A lone tryptophan sits midway along a helix of the target, a four helix bundle protein from Cyanophyceae, with glutamates just before it and a leucine-rich stretch after it. The binder is a nanobody modelled against this surface. All structures and binding effects here are computed predictions, not measurements.

Target: MIRSGTSIGANVEESQAAQSTADFVHKLEIALKEARETRYWLRLLIAVELFPESRLRPLLTESEELIKIIASIVVKTKRNRANNKL

Starting nanobody: QVQLVESGGGSVQPGESLRLSCQASGRVFLYISLAWYRQAPGKQRELVARIDRGGGTEYGDSAWGRFTISRDNTRNTVYLQMTSLNVEDTAVYYCNGRFSNRLLPGLSKDYWGRGTQVTVSS

Structure prediction before any mutation:
């Protein structure tokens, strides 16, 4: 759900069409920011009990997984760019 | 669970005023937009007024210039001040709450109160 119907998914897909490494990283950083904002909203919705926690918990787990994956790719890509300039 | 409880309905004569109230349960009030809808006998439910979380308002055609929606976040209450009532305003008035967030499109949800009757008759 989060990946296919959200701005996160759109920015990850846009990164696949990126024309440069810098553009690739930029799109992933937007996706990362939105994944973190999504996690914030899910935590808030659980805390205020607007939806059943059982409905939100799987989405929260997915958002946490996406954050880790996207952050790792960004860090590794920036490190590779830095190493190639040395 | 979100619960919305309307009050303030009743019978009035044409030209008179009423103030409807809707109180939302729990800590959810600040995270939903709130609206008043009405349904007259034999008609479909129609928007009267909406107020979003930031206080922006929208009015249906039937409410223009006569009705005012407002929210009091300290009391978890939304109001509809109705003036210059006429017989065509006779309806059940429903409080609506809506959660929606562009980052979570699959989680849009409407919450409805039981309604309060407003009757305008000579």
């Amino acid at each position: 759900m989060i990946r296919s119907g959200t701005s996160i998914g759109a920015n990850v897909e846009e990164s696949q069409a990126a024309q440069s490494t810098a553009d690739f990283v930029h799109k992933l950083e937007i996706a990362l920011k939105e994944a973190r904002e999504t996690r914030y909203w899910l935590r808030l919705l659980i805390a205020v009990e607007l939806f059943p926690e059982s409905r939100l918990r799987p989405l929260l787990t997915e958002s946490e997984e996406l954050i880790k994956i996207i952050a790792s790719i960004v860090v590794k890509t920036k490190r590779n760019r830095a190493n190639n300039k040395l | 669970q979100v619960q919305l409880v309307e009050s303030g309905g009743g019978s009035v004569q044409p030209g008179e005023s009423l103030r409807l109230s809707c109180q939302a349960s729990g800590r959810v009030f600040l995270y939903i937009s709130l609206a008043w809808y009405r349904q007259a006998p034999g008609k479909q439910r129609e928007l009267v007024a909406r107020i979003d979380r930031g206080g922006g308002t929208e009015y249906g055609d039937s409410a223009w210039g006569r009705f005012t929606i407002s929210r009091d976040n300290t009391r978890n209450t939304v109001y509809l001040q109705m003036t210059s009532l006429n017989v065509e305003d006779t309806a059940v008035y429903y409080c609506n709450g809506r959660f929606s967030n562009r980052l979570l499109p699959g989680l849009s949800k409407d919450y409805w109160g039981r309604g309060t009757q407003v009757t305008v008759s000579s």

Numbering is sequential along each chain, not by an antibody scheme. Each trial mutates the template, the best binder so far, beginning with the starting nanobody.

## Trial 1

Problem: In the binder's CDR3 loop, Asn101 rests on that tryptophan, target Trp41, while Leu107 nestles among target Phe51, Arg55, Leu56 and Leu59. What's the verdict on N101W/L107Q?

Solution: Unfavourable, with much weaker predicted binding. No reliable pose emerges. A polar amide may suit the leucine's greasy patch poorly, but the bulky new tryptophan could also be responsible.

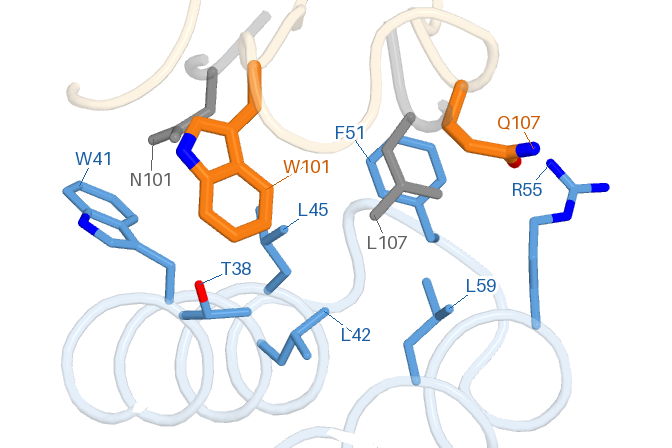
N101W/L107Q near target Trp41, Phe51 and Arg55, with old side chains gray, new ones orange and target residues blue. In every panel, a dashed line is a polar contact in that particular model; the discussion ignores those that don't recur across predictions.

## Trial 2

Problem: Binder Tyr31, in CDR1, lies against target Leu44 and Val48, and binder Leu107 occupies the patch around target Phe51. Does Y31S/L107D help or hurt?

Solution: It hurts badly in the prediction, and the binder cannot be placed with confidence. Both mutations trade hydrophobic surface for small polar groups, so either could explain the loss.

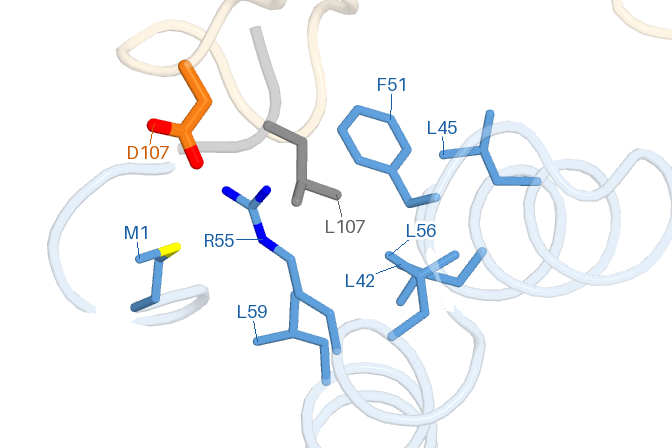
L107D overlaid on the template's pose, near target Phe51, Arg55, Leu56 and Leu59.

## Trial 3

Problem: Binder Arg27, in CDR1, touches target Val48. Binder Tyr111, in CDR3, leans on target Leu50 and hydrogen-bonds to its backbone. Does R27K/Y111V compromise binding relative to the template?

Solution: No, it's a predicted improvement, and both mutations join the template. Binder Lys27 still touches target Val48, while Val111 makes no lasting contact. Binder Lys109 now takes over both the packing and the backbone hydrogen bond at target Leu50. Removing the tyrosine ring may make room for it, though neither mutation is tested alone here.

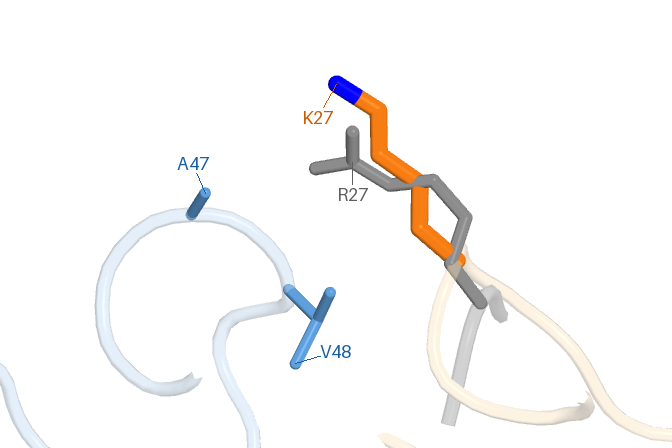
R27K beside target Ala47 and Val48.

## Trial 4

Problem: Binder Leu107 contacts target Phe51, Leu56, Leu59 and the positively charged Arg55. Is L107E affinity-enhancing, affinity-reducing or neutral?

Solution: Strongly affinity-reducing, as computed, with no dependable pose. Any attraction to target Arg55 probably cannot repay the cost of pulling a carboxylate out of water into hydrophobic surroundings.

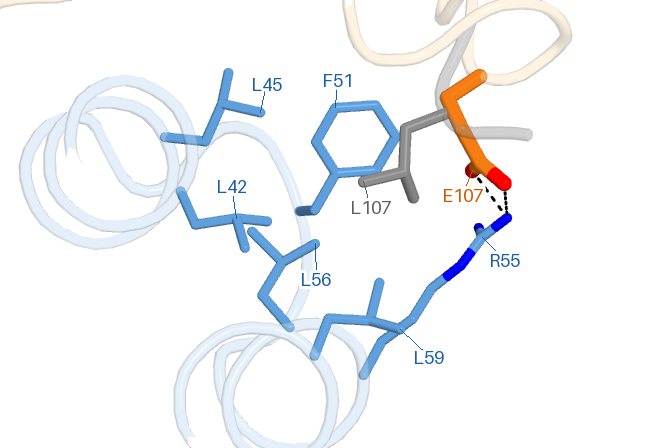
L107E among target Phe51, Arg55, Leu56 and Leu59.

## Trial 5

Problem: In CDR3, binder Gly106 makes a backbone hydrogen bond to target Arg55, next to the patch that binder Leu107 fills. What's the verdict on G106E/L107W?

Solution: Unfavourable, with weaker modelled binding. Binder Trp107 keeps the leucine's partners, but Glu106 loses the hydrogen bond, and binder Phe99 parts from target Phe51. The loop may need glycine's flexibility, or the large ring may crowd the patch.

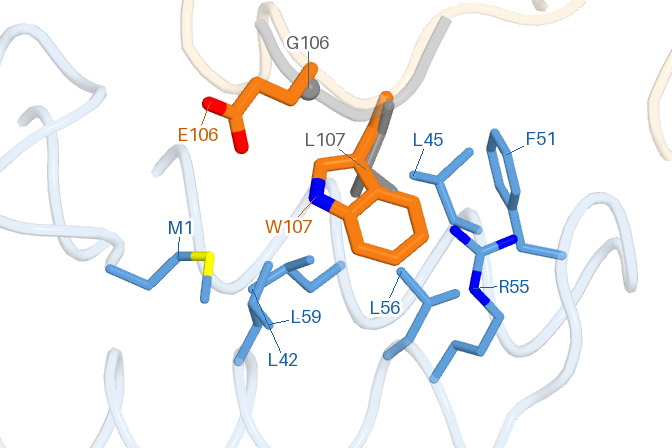
G106E/L107W near target Phe51, Arg55, Leu56 and Leu59.

## Trial 6

Problem: Binder Ile32, in CDR1, has no stable contact with the target. Does I32E help or hurt?

Solution: It helps predicted binding and enters the template. Glu32 makes no stable contact either, but the interface nearby shifts. Binder Val2, in the framework, meets target Val48, and binder Phe29 meets target Leu44, while binder Val28 and Tyr31 lose their contacts. The benefit seems indirect, perhaps through a resettling of CDR1.

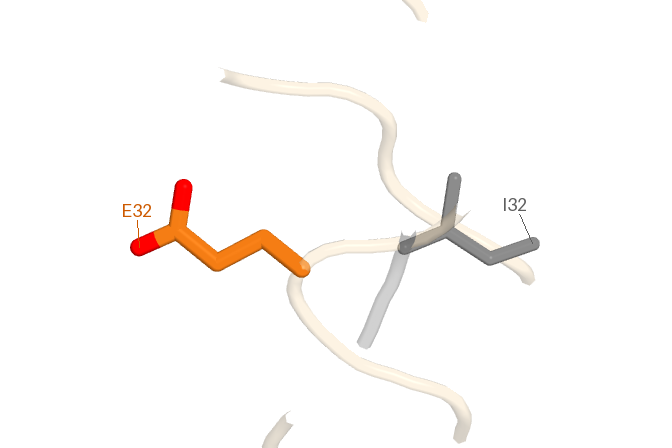
I32E, with the old binder overlaid on the new pose and no target residue near enough to draw.

## Trial 7

Problem: In CDR3, binder Leu103 lies along target Glu34 and Glu37, and binder Ser108 grazes target Phe51. Does L103P/S108E compromise binding?

Solution: Yes, it severely compromises predicted binding. Binder Pro103 sits against target Glu37 and Trp41, and binder Glu108 remains peripheral. Binder Arg102 gains a salt bridge to target Glu37, but binder Phe99 and Pro105 lose target Trp41 and Thr6, respectively. Proline's constrained backbone may distort the loop, although the added charge could contribute.

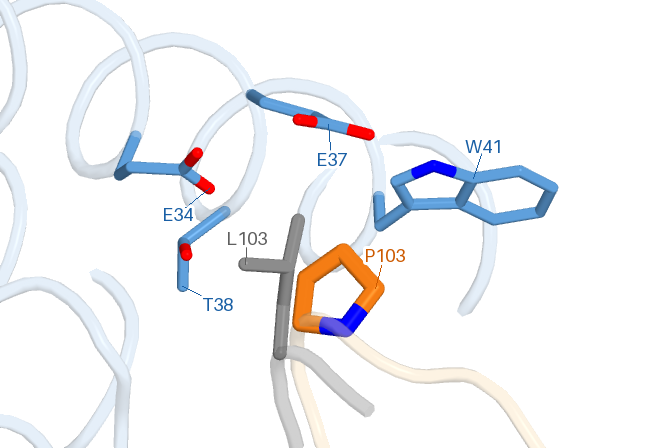
L103P beside target Glu34, Glu37, Thr38 and Trp41.

## Trial 8

Problem: Binder Leu103 touches target Glu34 and Glu37, both able to accept hydrogen bonds, while binder Ser108 skims target Phe51. How would you classify L103Q/S108T: affinity-enhancing, affinity-reducing or neutral?

Solution: Affinity-reducing in the model. Binder Gln103 hydrogen-bonds to target Glu37, and binder Thr108 still only skims target Phe51. One plausible reading is that a hydrogen bond competing with water is worth less than the leucine's packing.

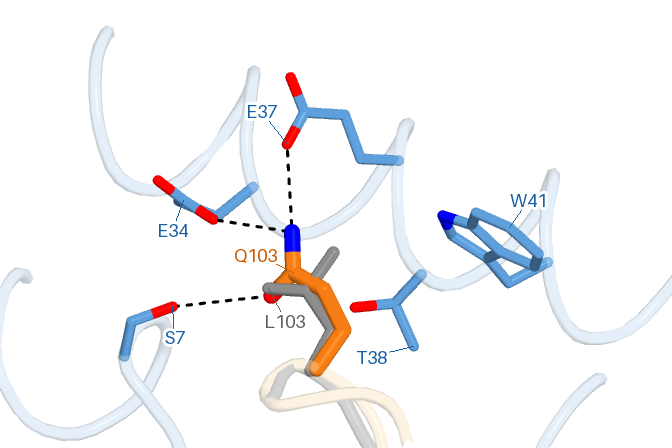
L103Q near target Glu34, Glu37, Thr38 and Trp41.

## Trial 9

Problem: Binder Leu30, in CDR1, presses on target Leu44, and binder Arg102, in CDR3, forms a salt bridge with target Glu34. What's the verdict on L30I/R102Q?

Solution: Unfavourable, with far weaker binding expected and no trustworthy pose. Neutral glutamine cannot form the salt bridge, a likely cost, but isoleucine's branching near the backbone may also disturb CDR1.

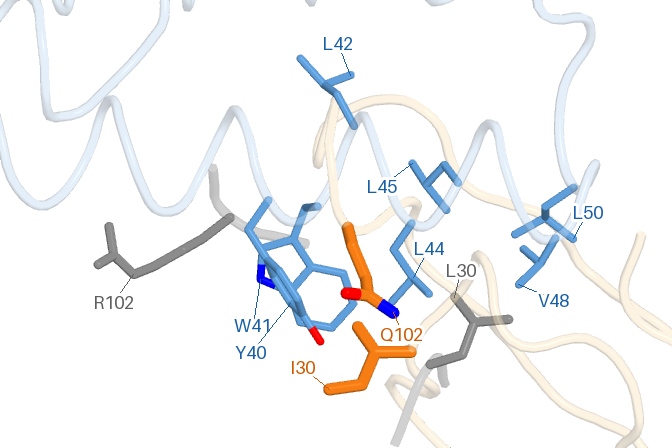
L30I/R102Q overlaid on the template's pose, with target Tyr40, Trp41, Leu44 and Val48.

## Trial 10

Problem: Binder Lys109, in CDR3, lies across target Leu50 and Phe51 and hydrogen-bonds to that leucine's backbone. Does K109Y help or hurt?

Solution: It hurts predicted binding greatly, leaving no convincing placement. A rigid aromatic ring probably cannot reproduce the way a slender, flexible side chain both packs and reaches the backbone.

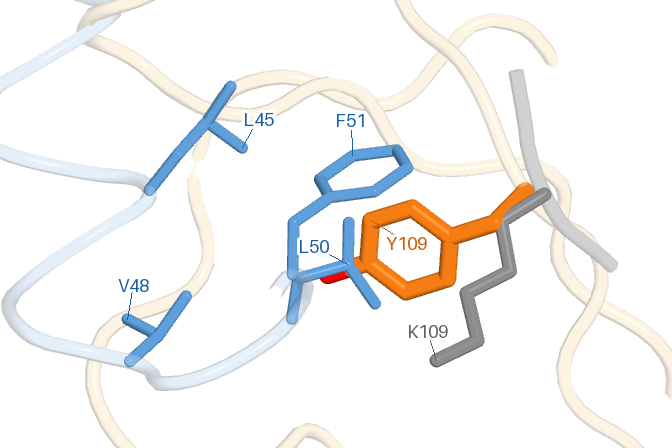
K109Y overlaid on the template's pose, near target Leu50 and Phe51.

## Trial 11

Problem: Binder Pro105, in CDR3, touches target Thr6, while binder Lys109 engages target Leu50 and Phe51. Does P105M/K109R compromise binding?

Solution: Yes, computed binding falls sharply. Binder Arg109 preserves the lysine's interactions, whereas Met105 only brushes target Thr6. That modest change hardly explains so large a drop. Losing proline's rigidity may matter, but the mutations are not separated.

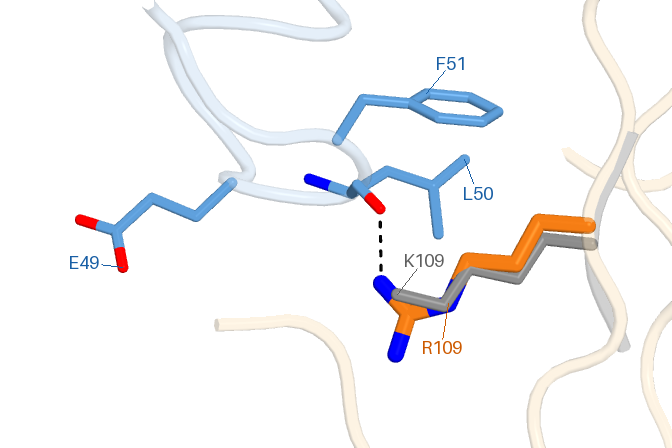
K109R beside target Glu49, Leu50 and Phe51.

## Trial 12

Problem: Binder Phe99, in CDR3, sits among target Trp41, Leu45, Leu50 and Phe51, and binder Arg102 pairs with target Glu34. Is F99H/R102L affinity-enhancing, affinity-reducing or neutral?

Solution: Heavily affinity-reducing by prediction, with no reliable pose. Histidine brings polarity to a hydrophobic cluster, and leucine removes the charge pairing. Either or both may be responsible.

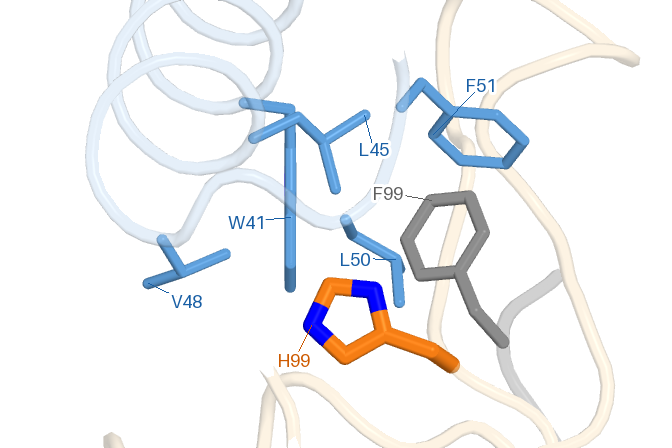
F99H overlaid on the template's pose, among target Trp41, Leu45, Leu50 and Phe51.

## Trial 13

Problem: In the current template, binder Leu107 contacts target Phe51, Arg55 and Leu56. What's the verdict on L107Q alone?

Solution: Unfavourable, with much weaker predicted binding and no confident placement. This mutation is damaging even without its partner from trial 1. Since glutamine is uncharged, the patch appears to disfavour polarity as well as negative charge.

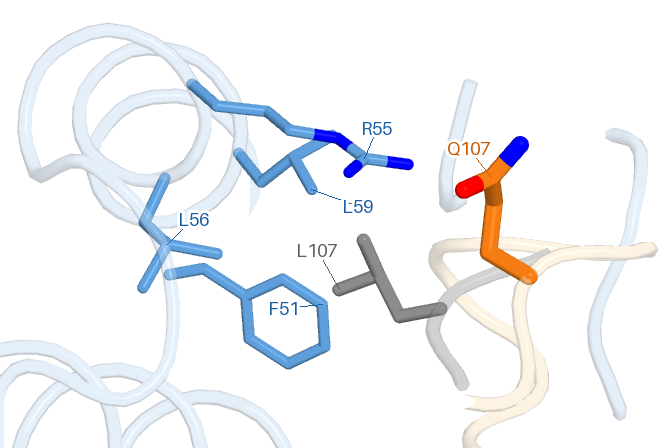
L107Q overlaid on the template's pose, near target Phe51, Arg55, Leu56 and Leu59.

## Trial 14

Problem: Binder Leu103 rests against target Glu34 and Glu37. Does L103A help or hurt?

Solution: It hurts modelled binding. Binder Ala103 touches target Glu37 and Trp41 and makes a backbone hydrogen bond to target Thr38. Binder Leu104 gains target Trp41, but binder Leu107 loses target Arg55. The loop seems to resettle around the smaller residue without recovering what leucine supplies.

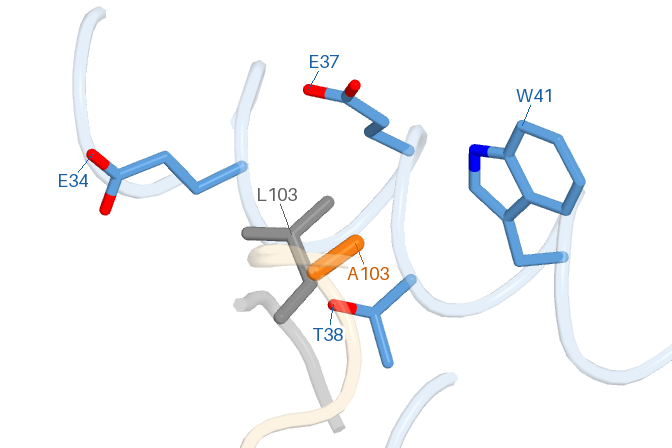
L103A beside target Glu34, Glu37, Thr38 and Trp41.

## Trial 15

Problem: Binder Lys27 no longer has a persistent target contact in this template. Does the reversion K27R compromise binding?

Solution: No, predicted binding roughly matches the template, which keeps Lys27. Arginine makes no persistent contact either. This suggests that Y111V drives the gain in trial 3, although the CDR1 contacts have since shifted.

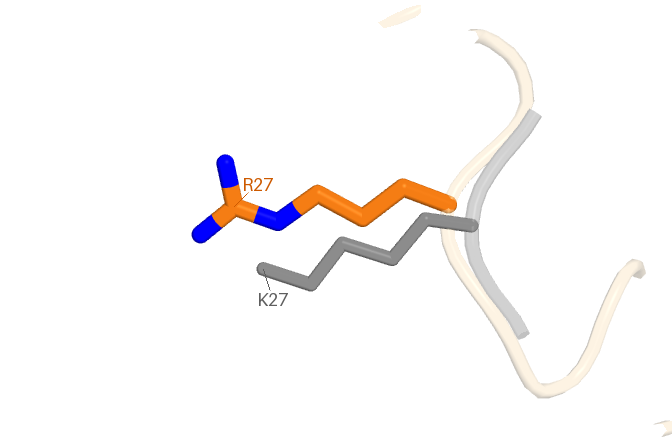
K27R, with no target residue near enough to draw.

## Trial 16

Problem: Binder Arg53, in CDR2, just reaches target Trp41, and binder Leu104, in CDR3, packs against target Leu42. How would you classify R53W/L104Q: affinity-enhancing, affinity-reducing or neutral?

Solution: Strongly affinity-reducing in the prediction, with no dependable pose. Glutamine may spoil the contact between leucines, or the added tryptophan may not fit.

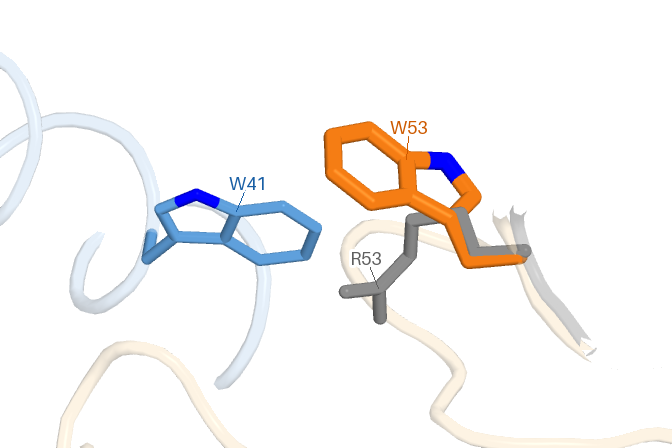
R53W overlaid on the template's pose, beside target Trp41.

## Trial 17

Problem: Binder Leu103 offers target Glu34 and Glu37 a hydrocarbon surface, where serine would offer a hydroxyl. What's the verdict on L103S?

Solution: Unfavourable, with weaker computed binding. Binder Ser103 makes a backbone hydrogen bond to target Thr38, but binder Phe99 leaves target Trp41, and binder Arg102 loses its salt bridge to target Glu34. Taken with the other replacements here, this suggests that leucine's size and shape help position the surrounding loop.

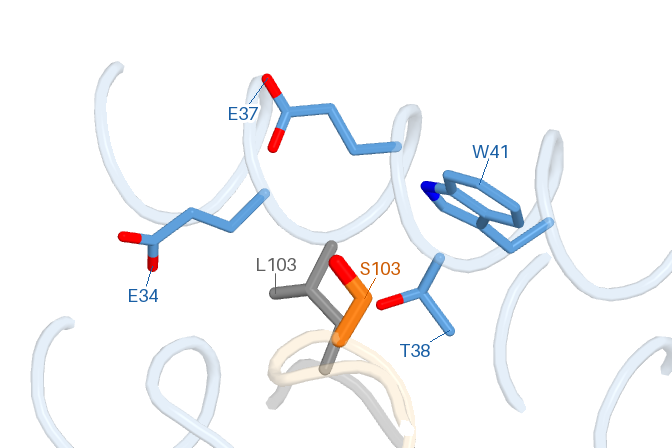
L103S beside target Glu34, Glu37, Thr38 and Trp41.

## What the target wants

The best design overall carries R27K/I32E/Y111V. It is predicted to bind better than the starting nanobody, and its interface is modelled with moderate confidence.

Final nanobody: QVQLVESGGGSVQPGESLRLSCQASGKVFLYESLAWYRQAPGKQRELVARIDRGGGTEYGDSAWGRFTISRDNTRNTVYLQMTSLNVEDTAVYYCNGRFSNRLLPGLSKDVWGRGTQVTVSS

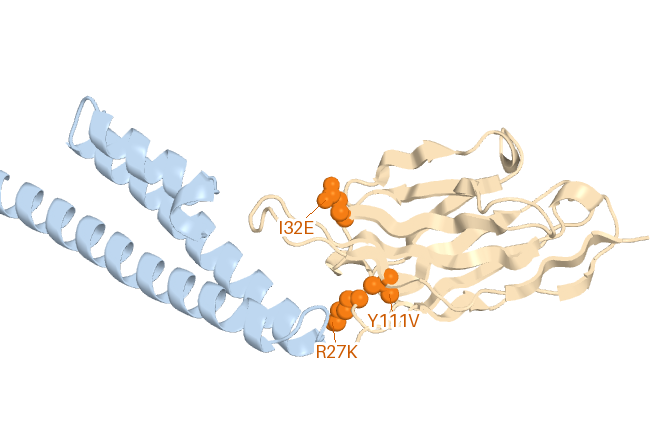
The whole final complex, with the target pale blue, the binder pale orange and side chains that differ from the start as orange spheres.

The predictions favour a largely hydrophobic interface carried by CDR3. Single mutations give the clearest support for leucine at binder position 107, against target Phe51, Arg55 and Leu56, and for leucine at 103, along target Glu34 and Glu37. They also support a flexible hydrogen-bond donor, binder Lys109, at target Leu50.

Paired mutations suggest, less firmly, keeping the binder's aromatic Phe99 by target Trp41, its positive Arg102 by target Glu34, its hydrophobic Leu104 by target Leu42, and its loop-shaping Pro105 and Gly106. At the edge, binder Val2, Phe29 and Leu30 cover target Val48 and Leu44. The predictions also favour binder Glu32 and probably Val111, which seem to help by letting other residues reach the target.

They disfavour polar or acidic side chains at binder position 107, smaller or polar ones at 103, and tyrosine at 109. In these models, a new hydrogen bond or salt bridge does not make up for disturbing the packing at binder position 103.